Nanobody design against a grass dirigent protein

Target, a dirigent protein from Poaceae: MHLHQFPALPGVPNRNEYGVINSTEPIGFGQMYVHDWFLTTGSNANENVVGRLQGFHLQAGQTTTSWYMAHTMVFSDGSFAGSTIEVFGLFGVKPNGQWSITGGTGTFASAHGTIKFTNSQSSTATDDIRELDIHVFHTPEAVV

Starting nanobody, numbered sequentially along the chain: EVQLVESGGGLVQAGGSLRLSCVASGILIRDFITAWYRQPPGNERDWVATIRREYTEYADSVKGRFTVSRDNAKNTLYLQMNSLEPEDTATYYCWDYLFQIWGQGTLVTVSS

Co-folded model of the target and the binder:
Amino acid sequence: MHLHQFPALPGVPNRNEYGVINSTEPIGFGQMYVHDWFLTTGSNANENVVGRLQGFHLQAGQTTTSWYMAHTMVFSDGSFAGSTIEVFGLFGVKPNGQWSITGGTGTFASAHGTIKFTNSQSSTATDDIRELDIHVFHTPEAVV
Amino acid sequence: EVQLVESGGGLVQAGGSLRLSCVASGILIRDFITAWYRQPPGNERDWVATIRREYTEYADSVKGRFTVSRDNAKNTLYLQMNSLEPEDTATYYCWDYLFQIWGQGTLVTVSS
Repeated sequence: MHLHQFPALPGVPNRNEYGVINSTEPIGFGQMYVHDWFLTTGSNANENVVGRLQGFHLQAGQTTTSWYMAHTMVFSDGSFAGSTIEVFGLFGVKPNGQWSITGGTGTFASAHGTIKFTNSQSSTATDDIRELDIHVFHTPEAVV
Repeated sequence: EVQLVESGGGLVQAGGSLRLSCVASGILIRDFITAWYRQPPGNERDWVATIRREYTEYADSVKGRFTVSRDNAKNTLYLQMNSLEPEDTATYYCWDYLFQIWGQGTLVTVSS
């Protein structure tokens, strides 16, 4: 699954994030963006959208850059449509990393796990594309 | 504090070349998206080029003539401008994604 982040570059069309707090602190501490990033099965941005990561990223480091991510993965296609995964973690300057799954809804009720992300070769200077390797664990509940 | 300072602008004849520099302080440009913009006299700022990690992208109007690069040891962004045309006359600005800030600009004038 591929995540498409289109950074908020002035005058460049089709951006999917917006700067809501523009910090004047050293190293950008407190800089905040709201984002609506989309997911596709392959790396091409023109493929059908299968989900979204909706939330924010915040520069939360005073001495080193440390982008905190808080977003919900919302599935829009297939057997998972309408289900969500709650995702938190750091989005550092390095292209690869991991996020934590700390909950979910629908099919993913009681979810936990990890999302590993790696830079896609389809990335450009204006578009950040990452491959997601999602390891979700959940226990279906019985309604009694 | 974060600052971006452009330099290298000036008067050049059509067909000539210039190299612009943007020195960053308070930020490491190797880690973020940085870009060149230009503002022609009496017009809006237009995107020119972006560099992120090893990736570069250019506006169609400058492809093949301009090259963006950076020197991480000097924390400096460069724009090599070749085959300059009168329509390249503008104030050139560098810009940083992390802070959403601009430099002060450097004027390039291309005479016919």

All structures and binding outcomes here were computed, and none was measured experimentally.

The first round tested W95->I in the binder's CDR3, and the modelled interface deteriorated sharply. Tryptophan had rested against L9 and P10 in a target loop, whereas the isoleucine variant could not be placed reliably on the target. Isoleucine is also hydrophobic, so the missing feature was probably the broad, flat indole ring, which suits stacking against proline.

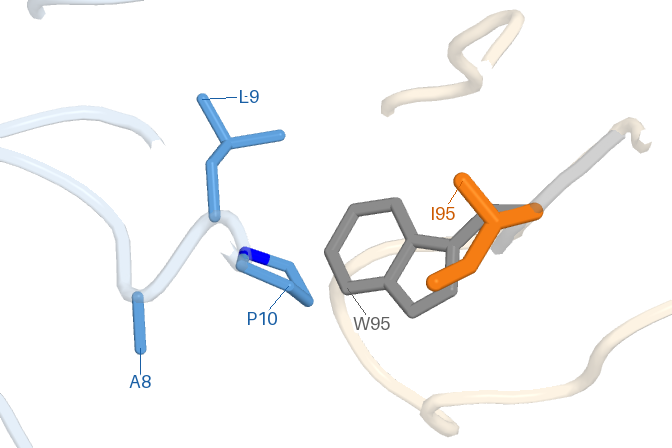
W95->I near target A8, L9 and P10, with the variant overlaid on the earlier pose; close-ups show the old side chain in gray, the new one in orange and target residues in blue. Dashes in these pictures mark polar contacts in a single prediction; the text follows the consensus of the predictions, so the two can differ.

Round 2 made R53->V in CDR2, and predicted affinity fell. Arginine had lain against target P95 and hydrogen-bonded to target N119, although it also sat near the like charge of target R130. With valine, the binding position became uncertain. The long side chain's reach and polar tip may have been worth more than relief from that repulsion.

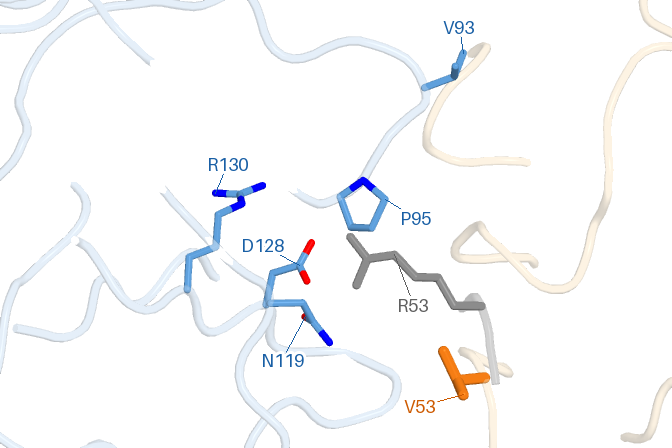
R53->V with target V93, P95, N119, D128 and R130.

Round 3 combined Y55->L + Y97->F, in CDR2 and CDR3, and predicted binding was essentially unchanged. Leucine kept the tyrosine's contact with the target's S123–A125 loop but gave up its hydrogen bond to target N119. Phenylalanine stayed against target P7, A8 and Y33 and kept the main-chain bond to Y33, but without a hydroxyl it lost the bonds to target E17 and H57. Either both mutations mattered little or their effects cancelled. The starting design remained the parent sequence.

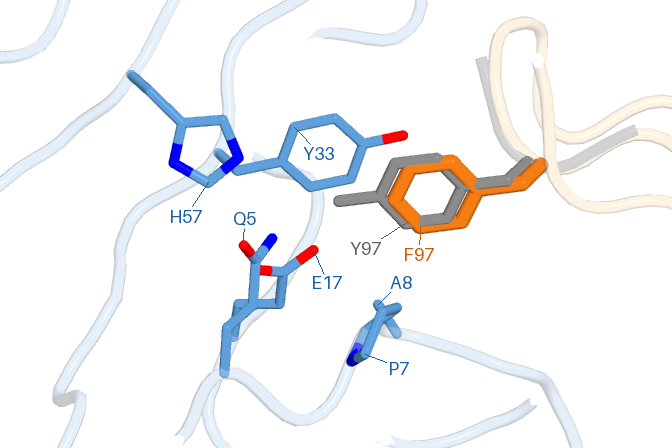
Y97->F with target Q5, P7, A8, E17, Y33 and H57.

In round 4, Y55->L alone gave a predicted gain. Leucine sat against target T124 and A125. The bond to target N119 was gone, as was the one from binder R52 to the target T124 backbone, so the contacts did not explain the gain. A compact nonpolar side chain may simply have fitted this loop well. Comparison with round 3 suggested that Y97->F had offset the benefit there. Y55->L was carried into the parent sequence.

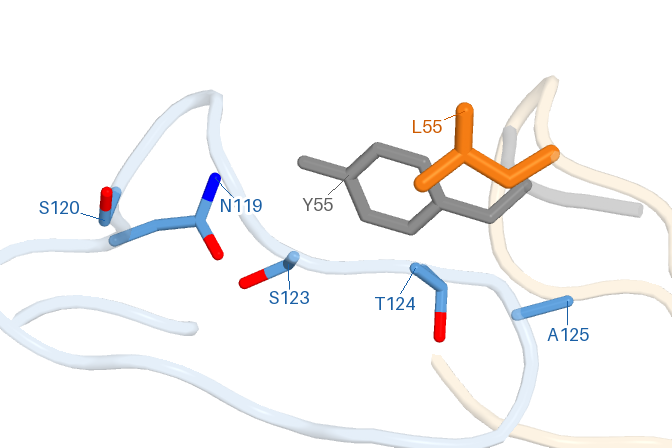
Y55->L with target N119, S120, S123, T124 and A125.

Round 5 introduced Y97->D, and the variant ranked lower. Tyrosine had covered target P7 and Y33 while hydrogen-bonding to E17 and H57 on the target's strands. Aspartate made only a main-chain bond to Y33, though binder R52 regained its bond to target T124. Aspartate was probably too short to span the site, and its negative charge would be a poor match for target E17.

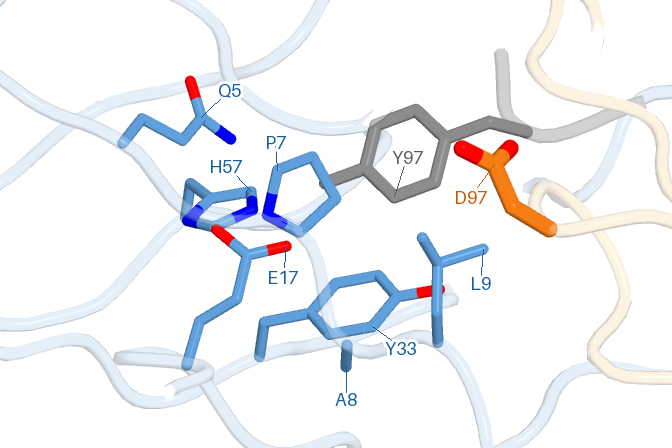
Y97->D with target Q5, P7, A8, L9, E17, Y33 and H57.

The mutation in round 6 was L55->G, which brought a large predicted loss. Leucine's contact with target T124 and A125 gave way to a model with no dependable binding position. Glycine has no side chain to cover the target loop, and its flexibility may also have loosened CDR2.

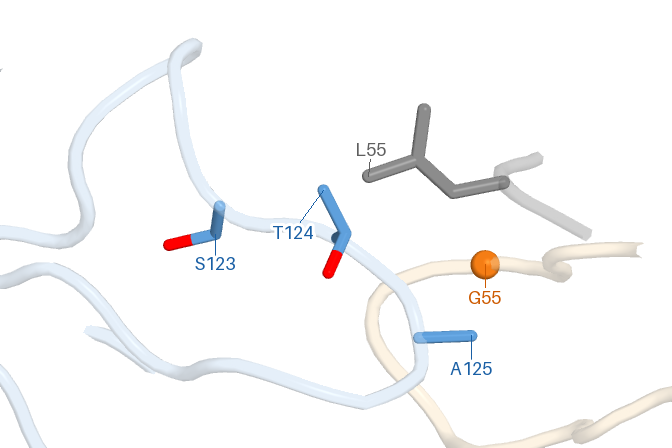
L55->G with target S123, T124 and A125.

With W95->H in round 7, the binder was predicted to bind worse. Histidine still met target P10 but no longer reached L9. Together with round 1, this suggested that a flat ring could preserve the proline contact, while the larger, less polar indole was needed to cover the leucine as well.

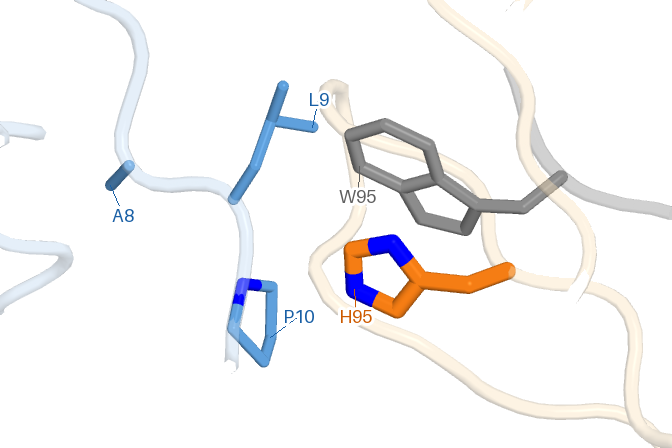
W95->H with target A8, L9 and P10.

Round 8 paired D31->E in CDR1 with L55->W, and predicted affinity fell steeply. The longer glutamate settled against target V93, which aspartate had only grazed. Tryptophan extended leucine's contact with target T124 and A125 to S123 and bonded to the S123 backbone, and binder R52 again bonded to target T124. These added contacts did not account for the loss. An oversized ring or an acid pressed against valine could have been responsible, but neither mutation was tested alone.

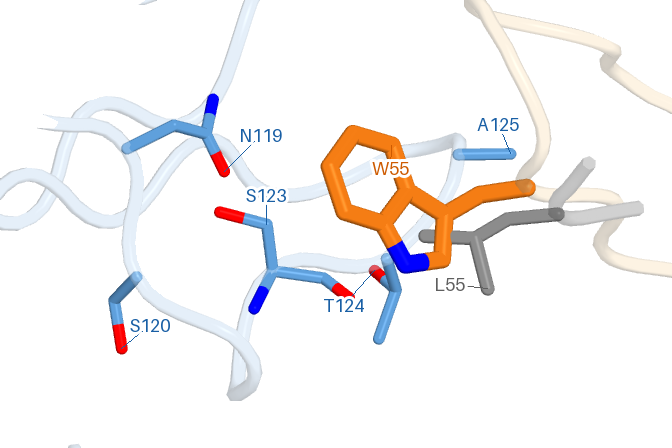
L55->W with target N119, S120, S123, T124 and A125.

Round 9 tried F99->H in CDR3, and the modelled interface improved. Phenylalanine had made nonpolar contacts with target I27 and T65. Histidine instead lay against target G28 and hydrogen-bonded to the backbone at E25 and G28. Loops often leave backbone groups exposed, and a ring with nitrogens can pair with them as phenylalanine cannot, which plausibly explained the gain. Elsewhere, binder W47 reached target T126, binder L98 reached target I27, and binder R52 bonded to the target T124 backbone. F99->H joined Y55->L in the parent sequence.

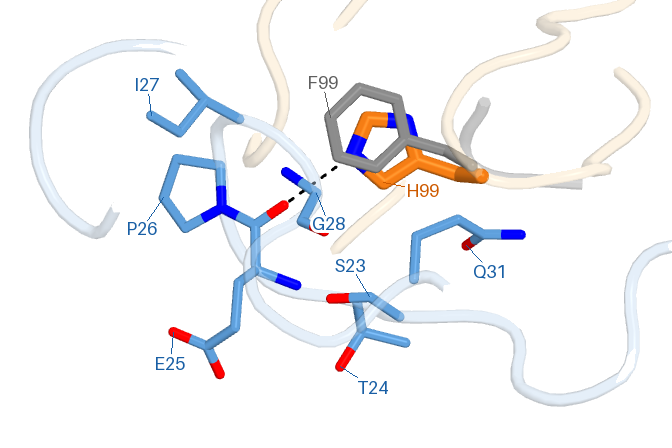
F99->H, with the old binder overlaid on the new pose, near target S23–G28 and Q31.

Round 10 tested L28->I + L98->V, in CDR1 and CDR3, with no appreciable change in rank. Binder L28 had only brushed target P26, whereas isoleucine lay against target I27 and its main chain bonded to that of P26. Binder L98 had contacted target I27, G28 and W67, but the shorter valine merely skimmed target I27, G28, Q31 and Y33. A gain in CDR1 may have balanced a loss in CDR3. Neither mutation was retained.

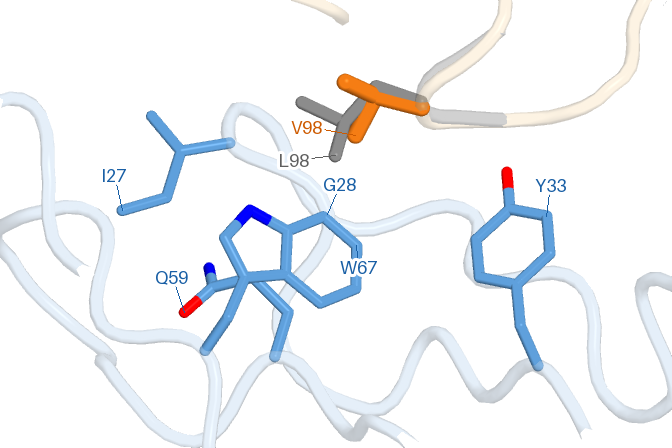
L98->V with target I27, G28, Y33, Q59 and W67.

After T50->Y + L98->K in round 11, the design was predicted to bind much worse. In CDR2, threonine had fitted against target A125 and T126, while tyrosine reached target L9, V12 and T126. Lysine traded leucine's contacts with target I27, G28 and W67 for glancing ones with T65, W67, F91 and G92. The binder shifted and formed new contacts through R53, H99 and Q100, but its W47 left target T126, its R52 no longer lay against target D128, and its Y97 lost the main-chain bond to target Y33. Extra bulk at position 50, a charge in largely nonpolar surroundings at 98, or both could have displaced it.

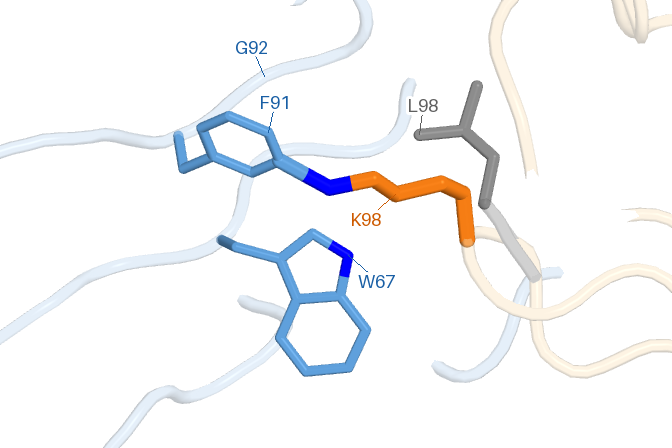
L98->K, with the old binder overlaid on the new pose, near target W67, F91 and G92.

Round 12 made L28->I + F32->N, both in CDR1, and predicted affinity rose. Isoleucine again exchanged a faint contact with target P26 for packing against I27. Asparagine gave up phenylalanine's contact with target T65 and found no lasting partner. Meanwhile, binder G26 formed a main-chain bond with target I27, binder R53 met target P95, and binder H99 met target T24, although binder L98 left target G28. CDR1 may have settled more closely against the target loop, but the credit could not be assigned to either mutation. Both entered the parent sequence.

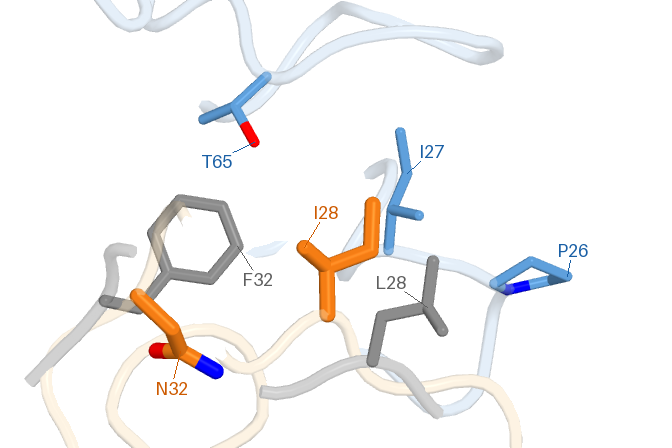
L28->I + F32->N with target P26, I27 and T65.

In round 13, L55->V produced a predicted loss. Leucine in this parent sequence spanned target S123, T124 and A125, while valine reached only T124 and A125. Valine is shorter and branches closer to the backbone, so it probably covered the loop less well.

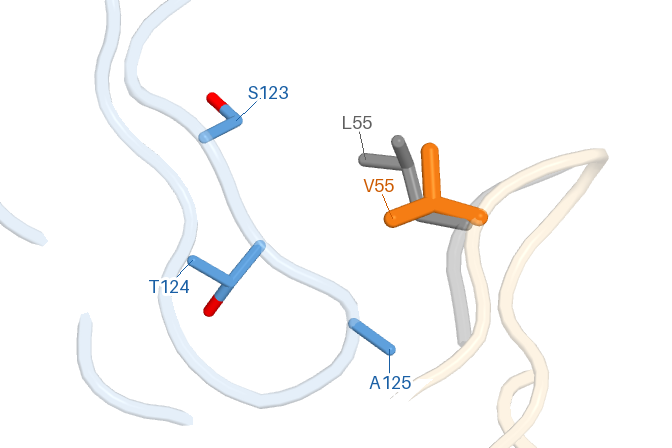
L55->V with target S123, T124 and A125.

Round 14 combined L55->H + Y97->F, and the variant ranked far lower. Histidine kept contact with target T124 and A125 and replaced packing on S123 with a bond to its backbone. Phenylalanine touched only target P7 and L9, losing tyrosine's contacts with E17, Y33 and W67 and its bonds to E17, H57 and Y33. Binder I33, E57 and L98 picked up contacts, but in CDR1, G26 and I28 came away from target I27, and D31 from target V93. The result fitted the earlier signs that the Y97 hydroxyl mattered, although histidine could have contributed too.

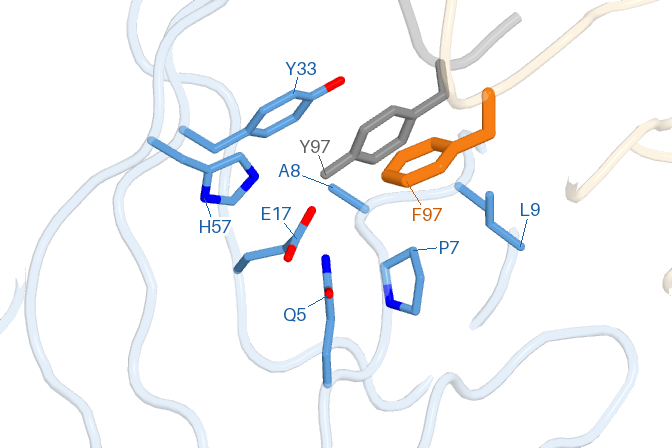
Y97->F with target Q5, P7, A8, L9, E17, Y33 and H57.

Round 15 tested the reversion L55->Y, and predicted affinity held about level. Tyrosine covered target S123–A125 as leucine had and restored the bond to target N119, while binder T50 lost contact with target T126. Leucine's advantage in round 4 therefore seemed to depend on the rest of the binder. The parent sequence kept leucine.

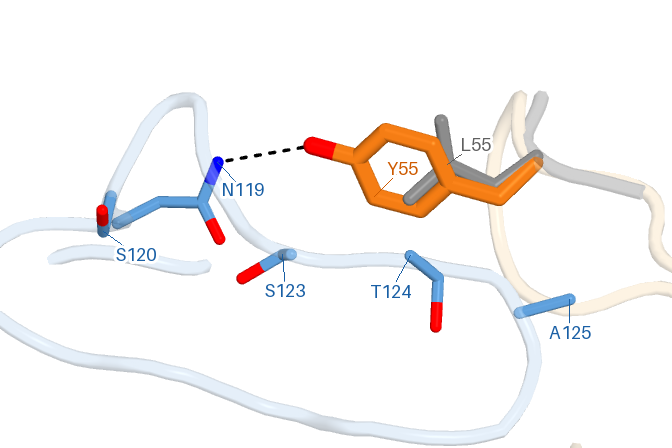
L55->Y with target N119, S120, S123, T124 and A125.

The best design overall came from round 12 and carried L28->I + F32->N + Y55->L + F99->H. It ranked far higher than the starting nanobody, and its interface was modelled with confidence.

Final nanobody: EVQLVESGGGLVQAGGSLRLSCVASGIIIRDNITAWYRQPPGNERDWVATIRRELTEYADSVKGRFTVSRDNAKNTLYLQMNSLEPEDTATYYCWDYLHQIWGQGTLVTVSS

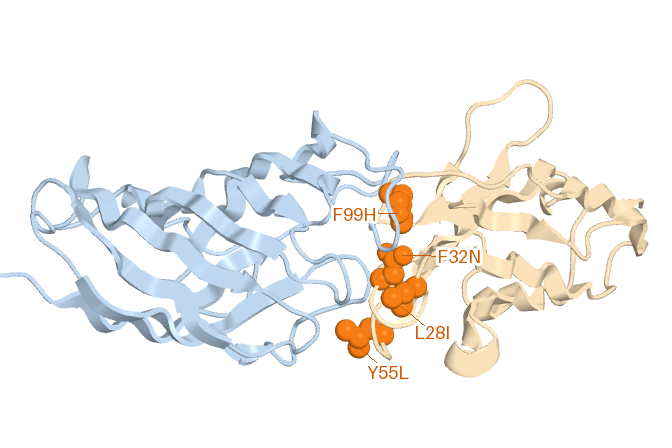
The whole final complex, with the target in pale blue, the binder in pale orange and side chains that differ from the start as orange spheres.

Overall, the predictions favored a binder anchored by CDR3. They preferred a large aromatic at binder position 95, with tryptophan covering target L9 and P10, and tyrosine at 97, with its ring against target P7 and Y33 and its hydroxyl reaching E17 and H57. At 99, they favored histidine, a polar ring able to bond to the backbone of the target's E25–G28 loop. Leucine at 98 supplied nonpolar contact with target W67, and in CDR1, isoleucine at 28 against target I27 was favored together with asparagine at 32.

In CDR2, the predictions favored the long arginine at 53 beside target P95, and leucine or tyrosine at 55 to cover target S123–A125. Binder R52, which formed a salt bridge with target D128, and framework residues Y37, W47 and W102, near target P10 and V12, also contributed to the modelled interface but were never varied.

The predictions argued against smaller side chains at binder position 95, valine at 53, glycine or valine at 55, and aspartate or probably phenylalanine at 97. The pairs D31->E + L55->W, T50->Y + L98->K and L55->H + Y97->F were also strongly disfavored, though their members could not be blamed individually. Added contacts alone were no assurance of better predicted binding.